Designing a nanobody against a HicB family antitoxin

The target is a type II toxin-antitoxin system HicB family antitoxin from Gallionellaceae: MKTYDYAFRFTKEGDGWVITCRDLAEAISQAEAGEDRIEIAEGCLQAALESRIRDNEPLPIASKQRRGEVIISPPAATAAKGALYDAMREAGISKVELARKLGIDEKEVRRMLDAGHGTKLPRIAEAVEALGRHLHIALA

The starting nanobody is: EVQLVESGGGLVQAGGSLRLSCAASGSLSSIDIMGWYRQAPGKQRVVVASILSTGSTYYSNSVKGRFTISRDNAKNTVYLQMNSLKPEDTAVYYCWLVTSDFGYYWGQGTQVTVSS

A model of the two together, with the target as the first chain:
Amino acid sequence: MKTYDYAFRFTKEGDGWVITCRDLAEAISQAEAGEDRIEIAEGCLQAALESRIRDNEPLPIASKQRRGEVIISPPAATAAKGALYDAMREAGISKVELARKLGIDEKEVRRMLDAGHGTKLPRIAEAVEALGRHLHIALA
Amino acid sequence: EVQLVESGGGLVQAGGSLRLSCAASGSLSSIDIMGWYRQAPGKQRVVVASILSTGSTYYSNSVKGRFTISRDNAKNTVYLQMNSLKPEDTAVYYCWLVTSDFGYYWGQGTQVTVSS
């Protein structure tokens, strides 16, 4: 079972923090004094995952948390889109093929994966189920 | 007691190439992440590229396809090969790194100036 949570590092720099992730080279940001570094890390993770989906790049399996690291979760919608994306890659199924399975236009499949479109969770779950997988939701 | 020394900066004409290097010395834990920032006059420092200990890389959109980051773990050294340079690449380039014990270090910077 795959999750979309990643271990992040918060390294002190002056009165602020440098924010990094050992699994995502692009996940680098900074928090100044007084800023919410967890919230910034969440946005950083979201952007990294969305960019990889857009660019057809792998979403890595998260490394095990080391002492001092903090587990960061993306927004639920981003995780759901990541799950659909991974299911498609695992099945070797293109956007055109998934569109055919769902009886919809390929542009609608592109929108499901696009960060700029607010695709509702039931639509994503239907697409994942069409690929023979299930989207499970857990409260941590 | 950790020191990062950048080299390879200079003046170059547009379309040219430069290779930056940055060697880390001193008492260091293993290095998980290395990278480069740049800062143009009057602008904020921005990430140019980074490389994980696994070899995985990231490039900002403005340099993707033109710049290549690499590292030599035995020498604690990171490199930035900069090709097809543009005047917009003019900046001070800083190397940085993050160690496994949560150390964060960055250097004094090296000037890169690209003339048209």

Residues are numbered sequentially along each chain, not by an antibody scheme. The structures and all effects on binding are computed, presumably sensible estimates rather than measurements.

The site spans target strand residues R9, T11, E13, V18, T20 and I28, the loop from C21 to E26, and another from R66 to E69. The nanobody's CDR1 lies by R9, T20, R22 and R66, CDR2 covers R22 to E26, and CDR3 rests on the strands and reaches G68 and E69. From the framework, R45 pairs with target E13 and V47 leans on target I28.

Trial 1. S50G in CDR2 with S100Y in CDR3 comes out far behind the starting design in the prediction. Binder S50 hydrogen bonds to the backbone of target A25, while S100 only grazes target R9 and R66. Glycine gives up the hydroxyl and tyrosine adds bulk, but the variant cannot be placed reliably, and either substitution could be responsible.

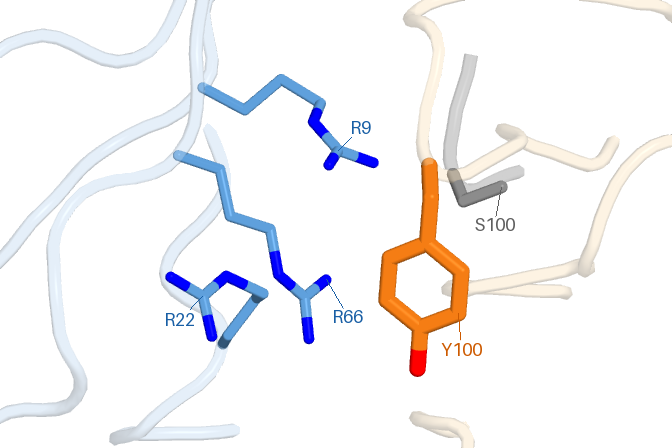
S100Y beside target R9, R22 and R66, with the old side chain gray, the new one orange and target residues blue. Each close-up shows one of several predicted models, with close polar atoms joined by dashes; the description keeps to bonds found in a majority of the models.

Trial 2. S100I alone is a large predicted loss. The model finds no convincing pose, and the serine's faint contacts do little to explain why. Perhaps a branched hydrocarbon is unwelcome beside target R9 and R66, or alters the shape of CDR3.

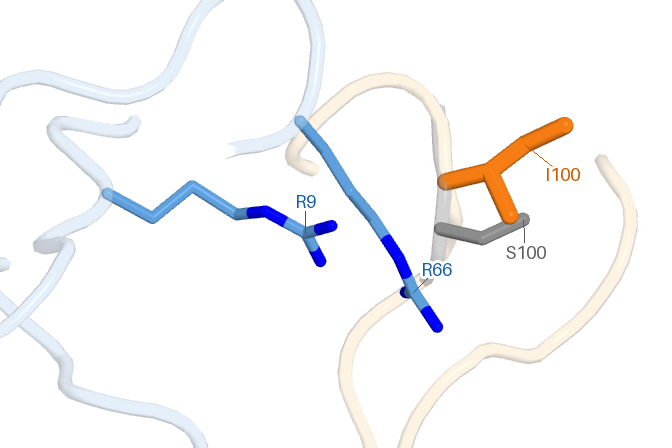
S100I with target R9 and R66.

Trial 3. F102W in CDR3 comes out behind in the prediction. The phenylalanine lies against target R9, G68 and E69, whereas the tryptophan variant has no dependable placement. Since both side chains are aromatic, the larger ring system may simply be harder to accommodate here.

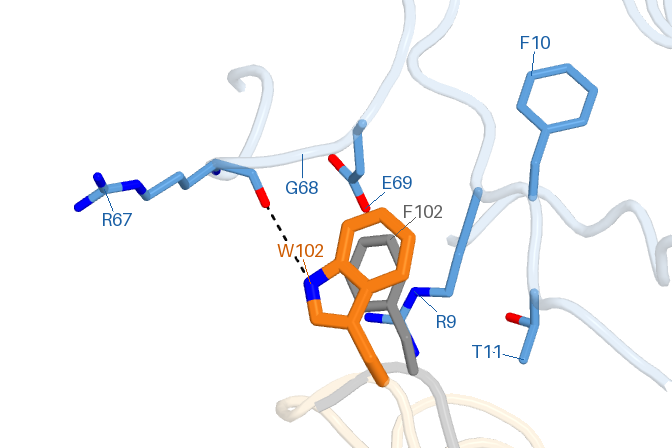
F102W among target R9, F10, T11, R67, G68 and E69.

Trial 4. S50D brings a large predicted loss. Where the serine bonds to the backbone of target A25, aspartate offers no hydrogen bond donor and would put a negative charge near target E26. Either could hurt, though the variant's pose is too uncertain to tell.

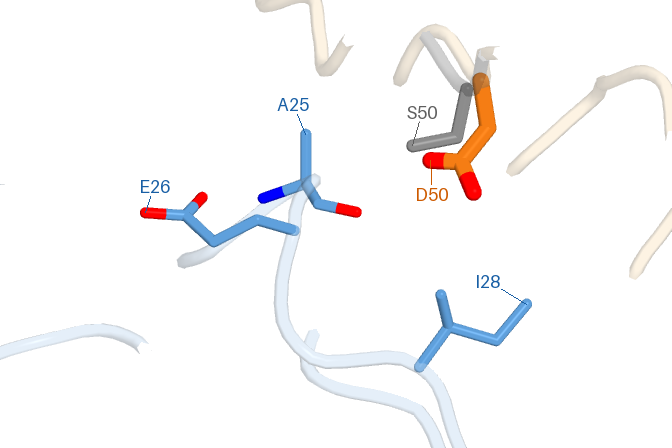
S50D, superimposed on the earlier design's pose, with target A25, E26 and I28.

Trial 5. S56I, Y58M and F102Y together fall far behind in the prediction. In CDR2, S56 just brushes target A25 and R52, and Y58 rests on target A25 and E26. The variant loses that ring and adds a hydroxyl to the one at 102. With no trustworthy pose, the three effects cannot be separated.

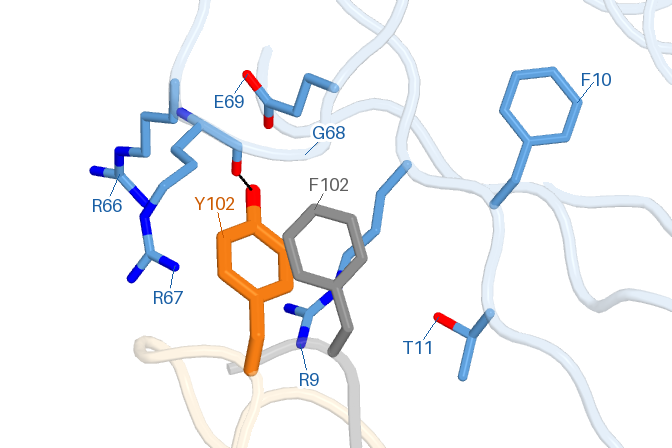
F102Y with target R9 to T11 and R66 to E69.

Trial 6. For D32I in CDR1, the predicted loss is large. The aspartate forms salt bridges with target R9 and R66 and also lies against R22. The variant cannot be positioned with confidence, but isoleucine has no charge to offer these arginines, which is the likely cost. The starting design remains the running best.

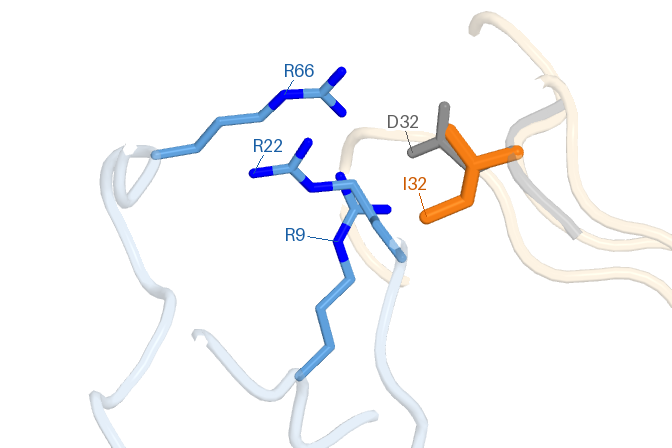
D32I, overlaid on the earlier design's pose, with target R9, R22 and R66.

Trial 7. I33N in CDR1 is a predicted gain and becomes the running best. The isoleucine rests against target T20; the asparagine instead hydrogen bonds to the backbone of target C21. Main chain at the end of a strand often has polar groups available, and satisfying one appears to be worth more here than the hydrophobic contact.

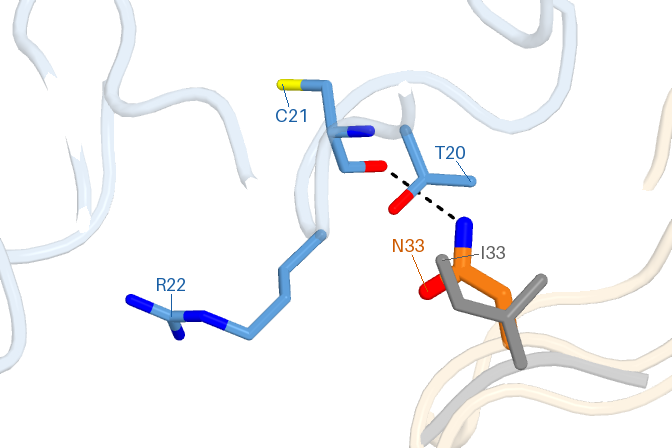
I33N beside target T20, C21 and R22.

Trial 8. L52Y with Y104K comes out far behind the running best in the prediction. Binder L52 in CDR2 covers target R22 to A25, and Y104 in CDR3 lies across target T11, E13 and V18. Tyrosine might crowd the loop, or lysine might be a poor replacement for a flat ring, but no reliable pose emerges to distinguish them.

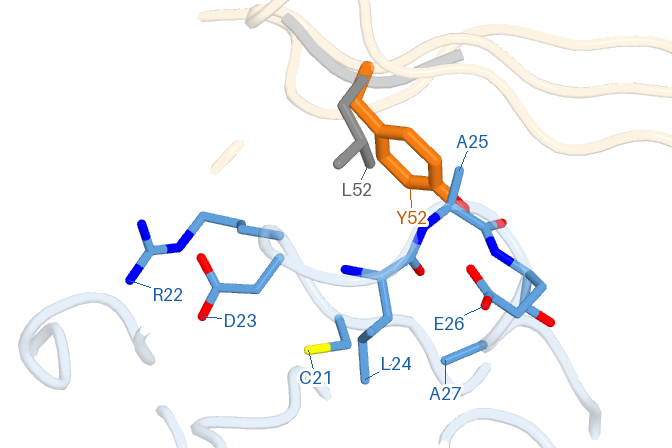
L52Y, superimposed on the earlier design's pose, with target C21 to A27.

Trial 9. Combining D32N and Y104H gives a large predicted loss. Asparagine keeps roughly the aspartate's shape without the charge that pairs with target R9 and R66, while histidine offers the strands a smaller, more polar ring. Lost charge would agree with trial 6, but the placement is uncertain and neither substitution is tested alone.

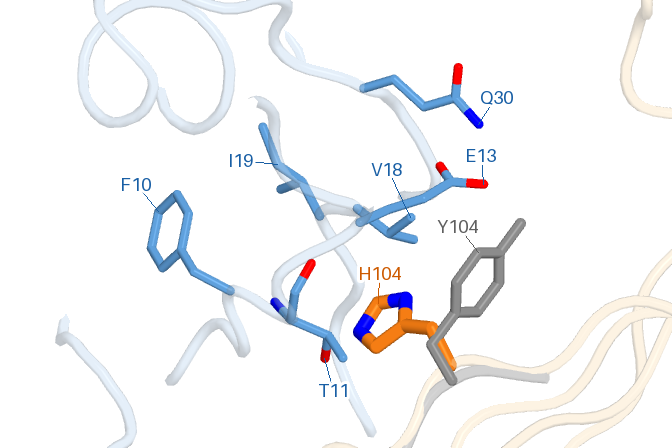
Y104H, overlaid on the earlier design's pose, with target F10, T11, E13, V18, I19 and Q30.

Trial 10. T99N in CDR3 lands far behind in the prediction. The threonine's link to target R9 is a backbone hydrogen bond, which asparagine could in principle keep, so the contacts do not explain this. The variant has no settled pose; possibly the branched threonine helps shape the loop.

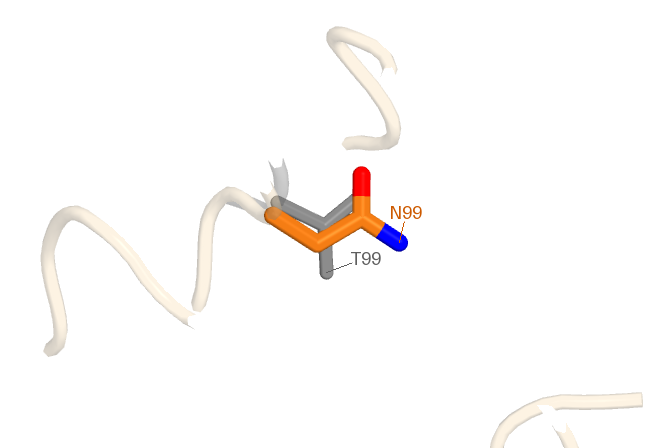
T99N, superimposed on the earlier design's pose, with no target residue near enough to draw.

Trial 11. L52I comes out ahead in the prediction and joins I33N in the running best. Isoleucine keeps the leucine's contacts with target R22, D23 and A25 but drops L24, so the gain is not evident from the contacts. Branching nearer the backbone may steady CDR2 or fit the target loop better.

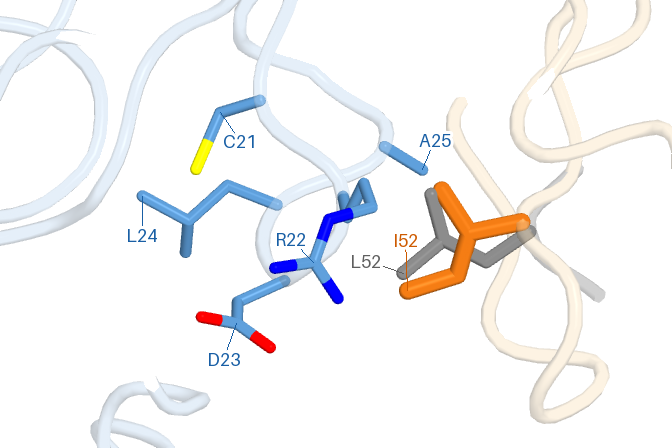
L52I against target C21 to A25.

Trial 12. N33V produces a large predicted loss. The hydrogen bond to the backbone of target C21 disappears, and valine scarcely reaches target T20. Both isoleucine and valine trail asparagine here, which strengthens the inference that the polar contact is what counts.

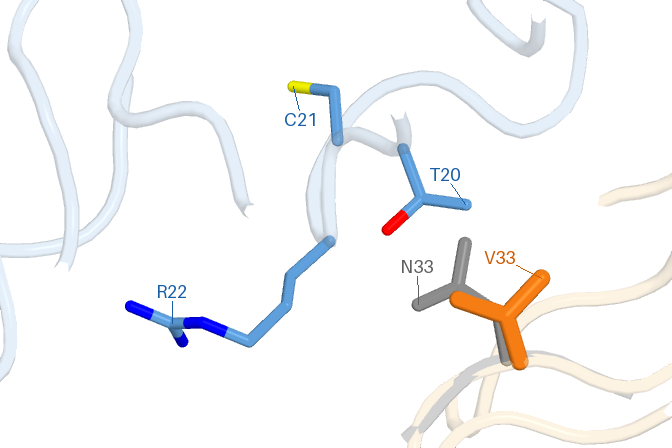
N33V beside target T20, C21 and R22.

Trial 13. G103H in CDR3 comes out about level in the prediction and is not carried forward. Glycine and histidine alike only skim target T11. There seems to be room for a side chain, but this one finds nothing useful to do.

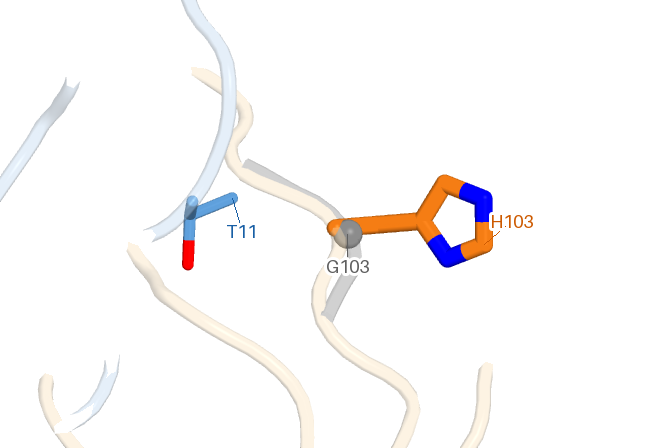
G103H with target T11.

Trial 14. With Y58Q, the design drops far behind in the prediction. Glutamine still lies against target A25 and E26 and even adds a hydrogen bond to target E57, so the contacts alone do not account for it. The broad, rigid ring may cover this loop in a way that a flexible amide cannot.

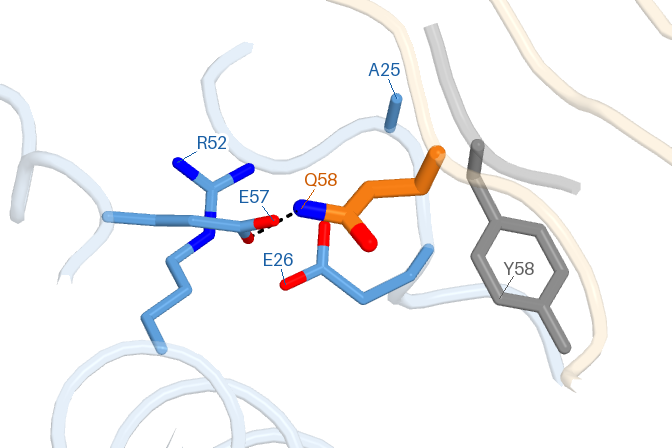
Y58Q with target A25, E26, R52 and E57.

Trial 15. S50T, F102Q and Y104F together yield a predicted gain, and all enter the running best. Binder Q102 gives up the phenylalanine's contacts with target R9 and E69, stays against G68, and hydrogen bonds to the backbone of R67. F104 keeps target T11, E13 and V18, suggesting that the tyrosine hydroxyl is dispensable. T50 loses the serine's bond and only brushes target A25 and I28, while I52 slips off target R22. The new backbone bond may offset these losses, but no single substitution can be credited.

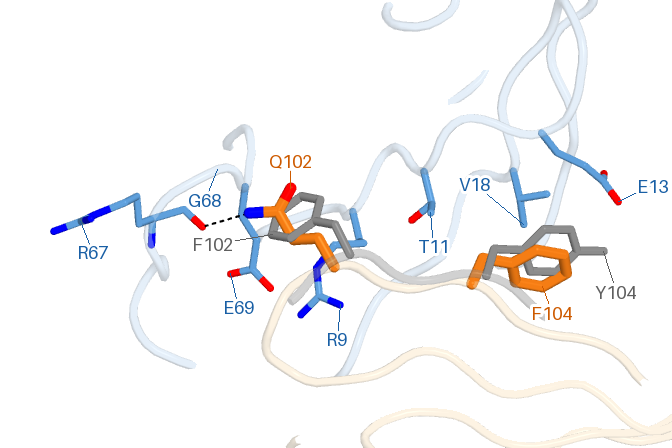
F102Q and Y104F with target R9, T11, E13, V18, R67, G68 and E69.

Trial 16. D32E with Q102N comes out ahead in the prediction, and both are kept. The longer glutamate retains the salt bridges to target R9 and R66 and adds one to R22, although it comes close to the like charge of target E69. N102 leaves target R67 and G68 to hydrogen bond with R9. Elsewhere, binder I52 regains target R22, and the backbone bond to R9 passes from binder T99 to S100. Fuller engagement of the arginines plausibly explains the gain, which belongs to the pair.

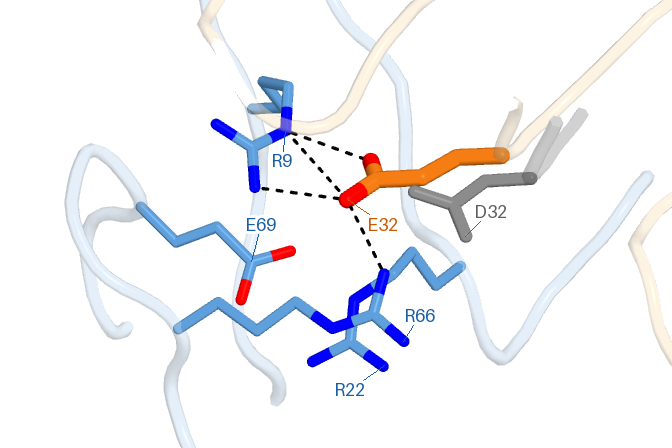
D32E among target R9, R22, R66 and E69.

The best design overall carries D32E, I33N, S50T, L52I, F102N and Y104F, and comes out far ahead of the start in the prediction, with a confidently modelled interface: EVQLVESGGGLVQAGGSLRLSCAASGSLSSIENMGWYRQAPGKQRVVVATIISTGSTYYSNSVKGRFTISRDNAKNTVYLQMNSLKPEDTAVYYCWLVTSDNGFYWGQGTQVTVSS

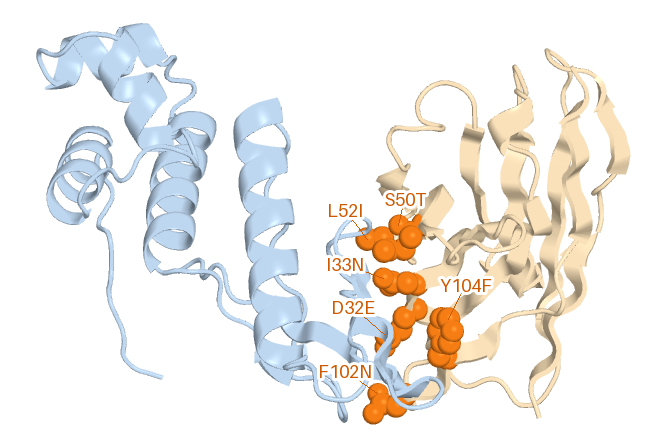
The whole final complex, with the target pale blue, the binder pale orange and side chains that differ from the start as orange spheres.

Against this target, the predictions favor an acid at binder position 32 facing target R9, R22 and R66, and an asparagine at 33 bonding to the backbone of target C21. Small polar residues in CDR3, S100 and N102, complete the surroundings of target R9. Along the target's R22 to E26 loop, they favor isoleucine at 52, tyrosine at 58 and a small hydroxyl side chain at 50; in the final model, T50 bonds to the backbone of target A25 and rests on I28.

Over the strands, the favored designs keep an aromatic ring at 104 against target T11, E13 and V18. Unvaried binder residues support it: V47 and W96 meet target I28, and R45 and W106 engage target E13. The choices of E32, T50, N102 and F104 rest on combined substitutions, so they are less individually certain than N33 and I52.

The predictions argue against removing the charge at 32, a hydrophobic residue at 33, an acid at 50, replacing the ring at 58, asparagine at 99, isoleucine at 100 and tryptophan at 102.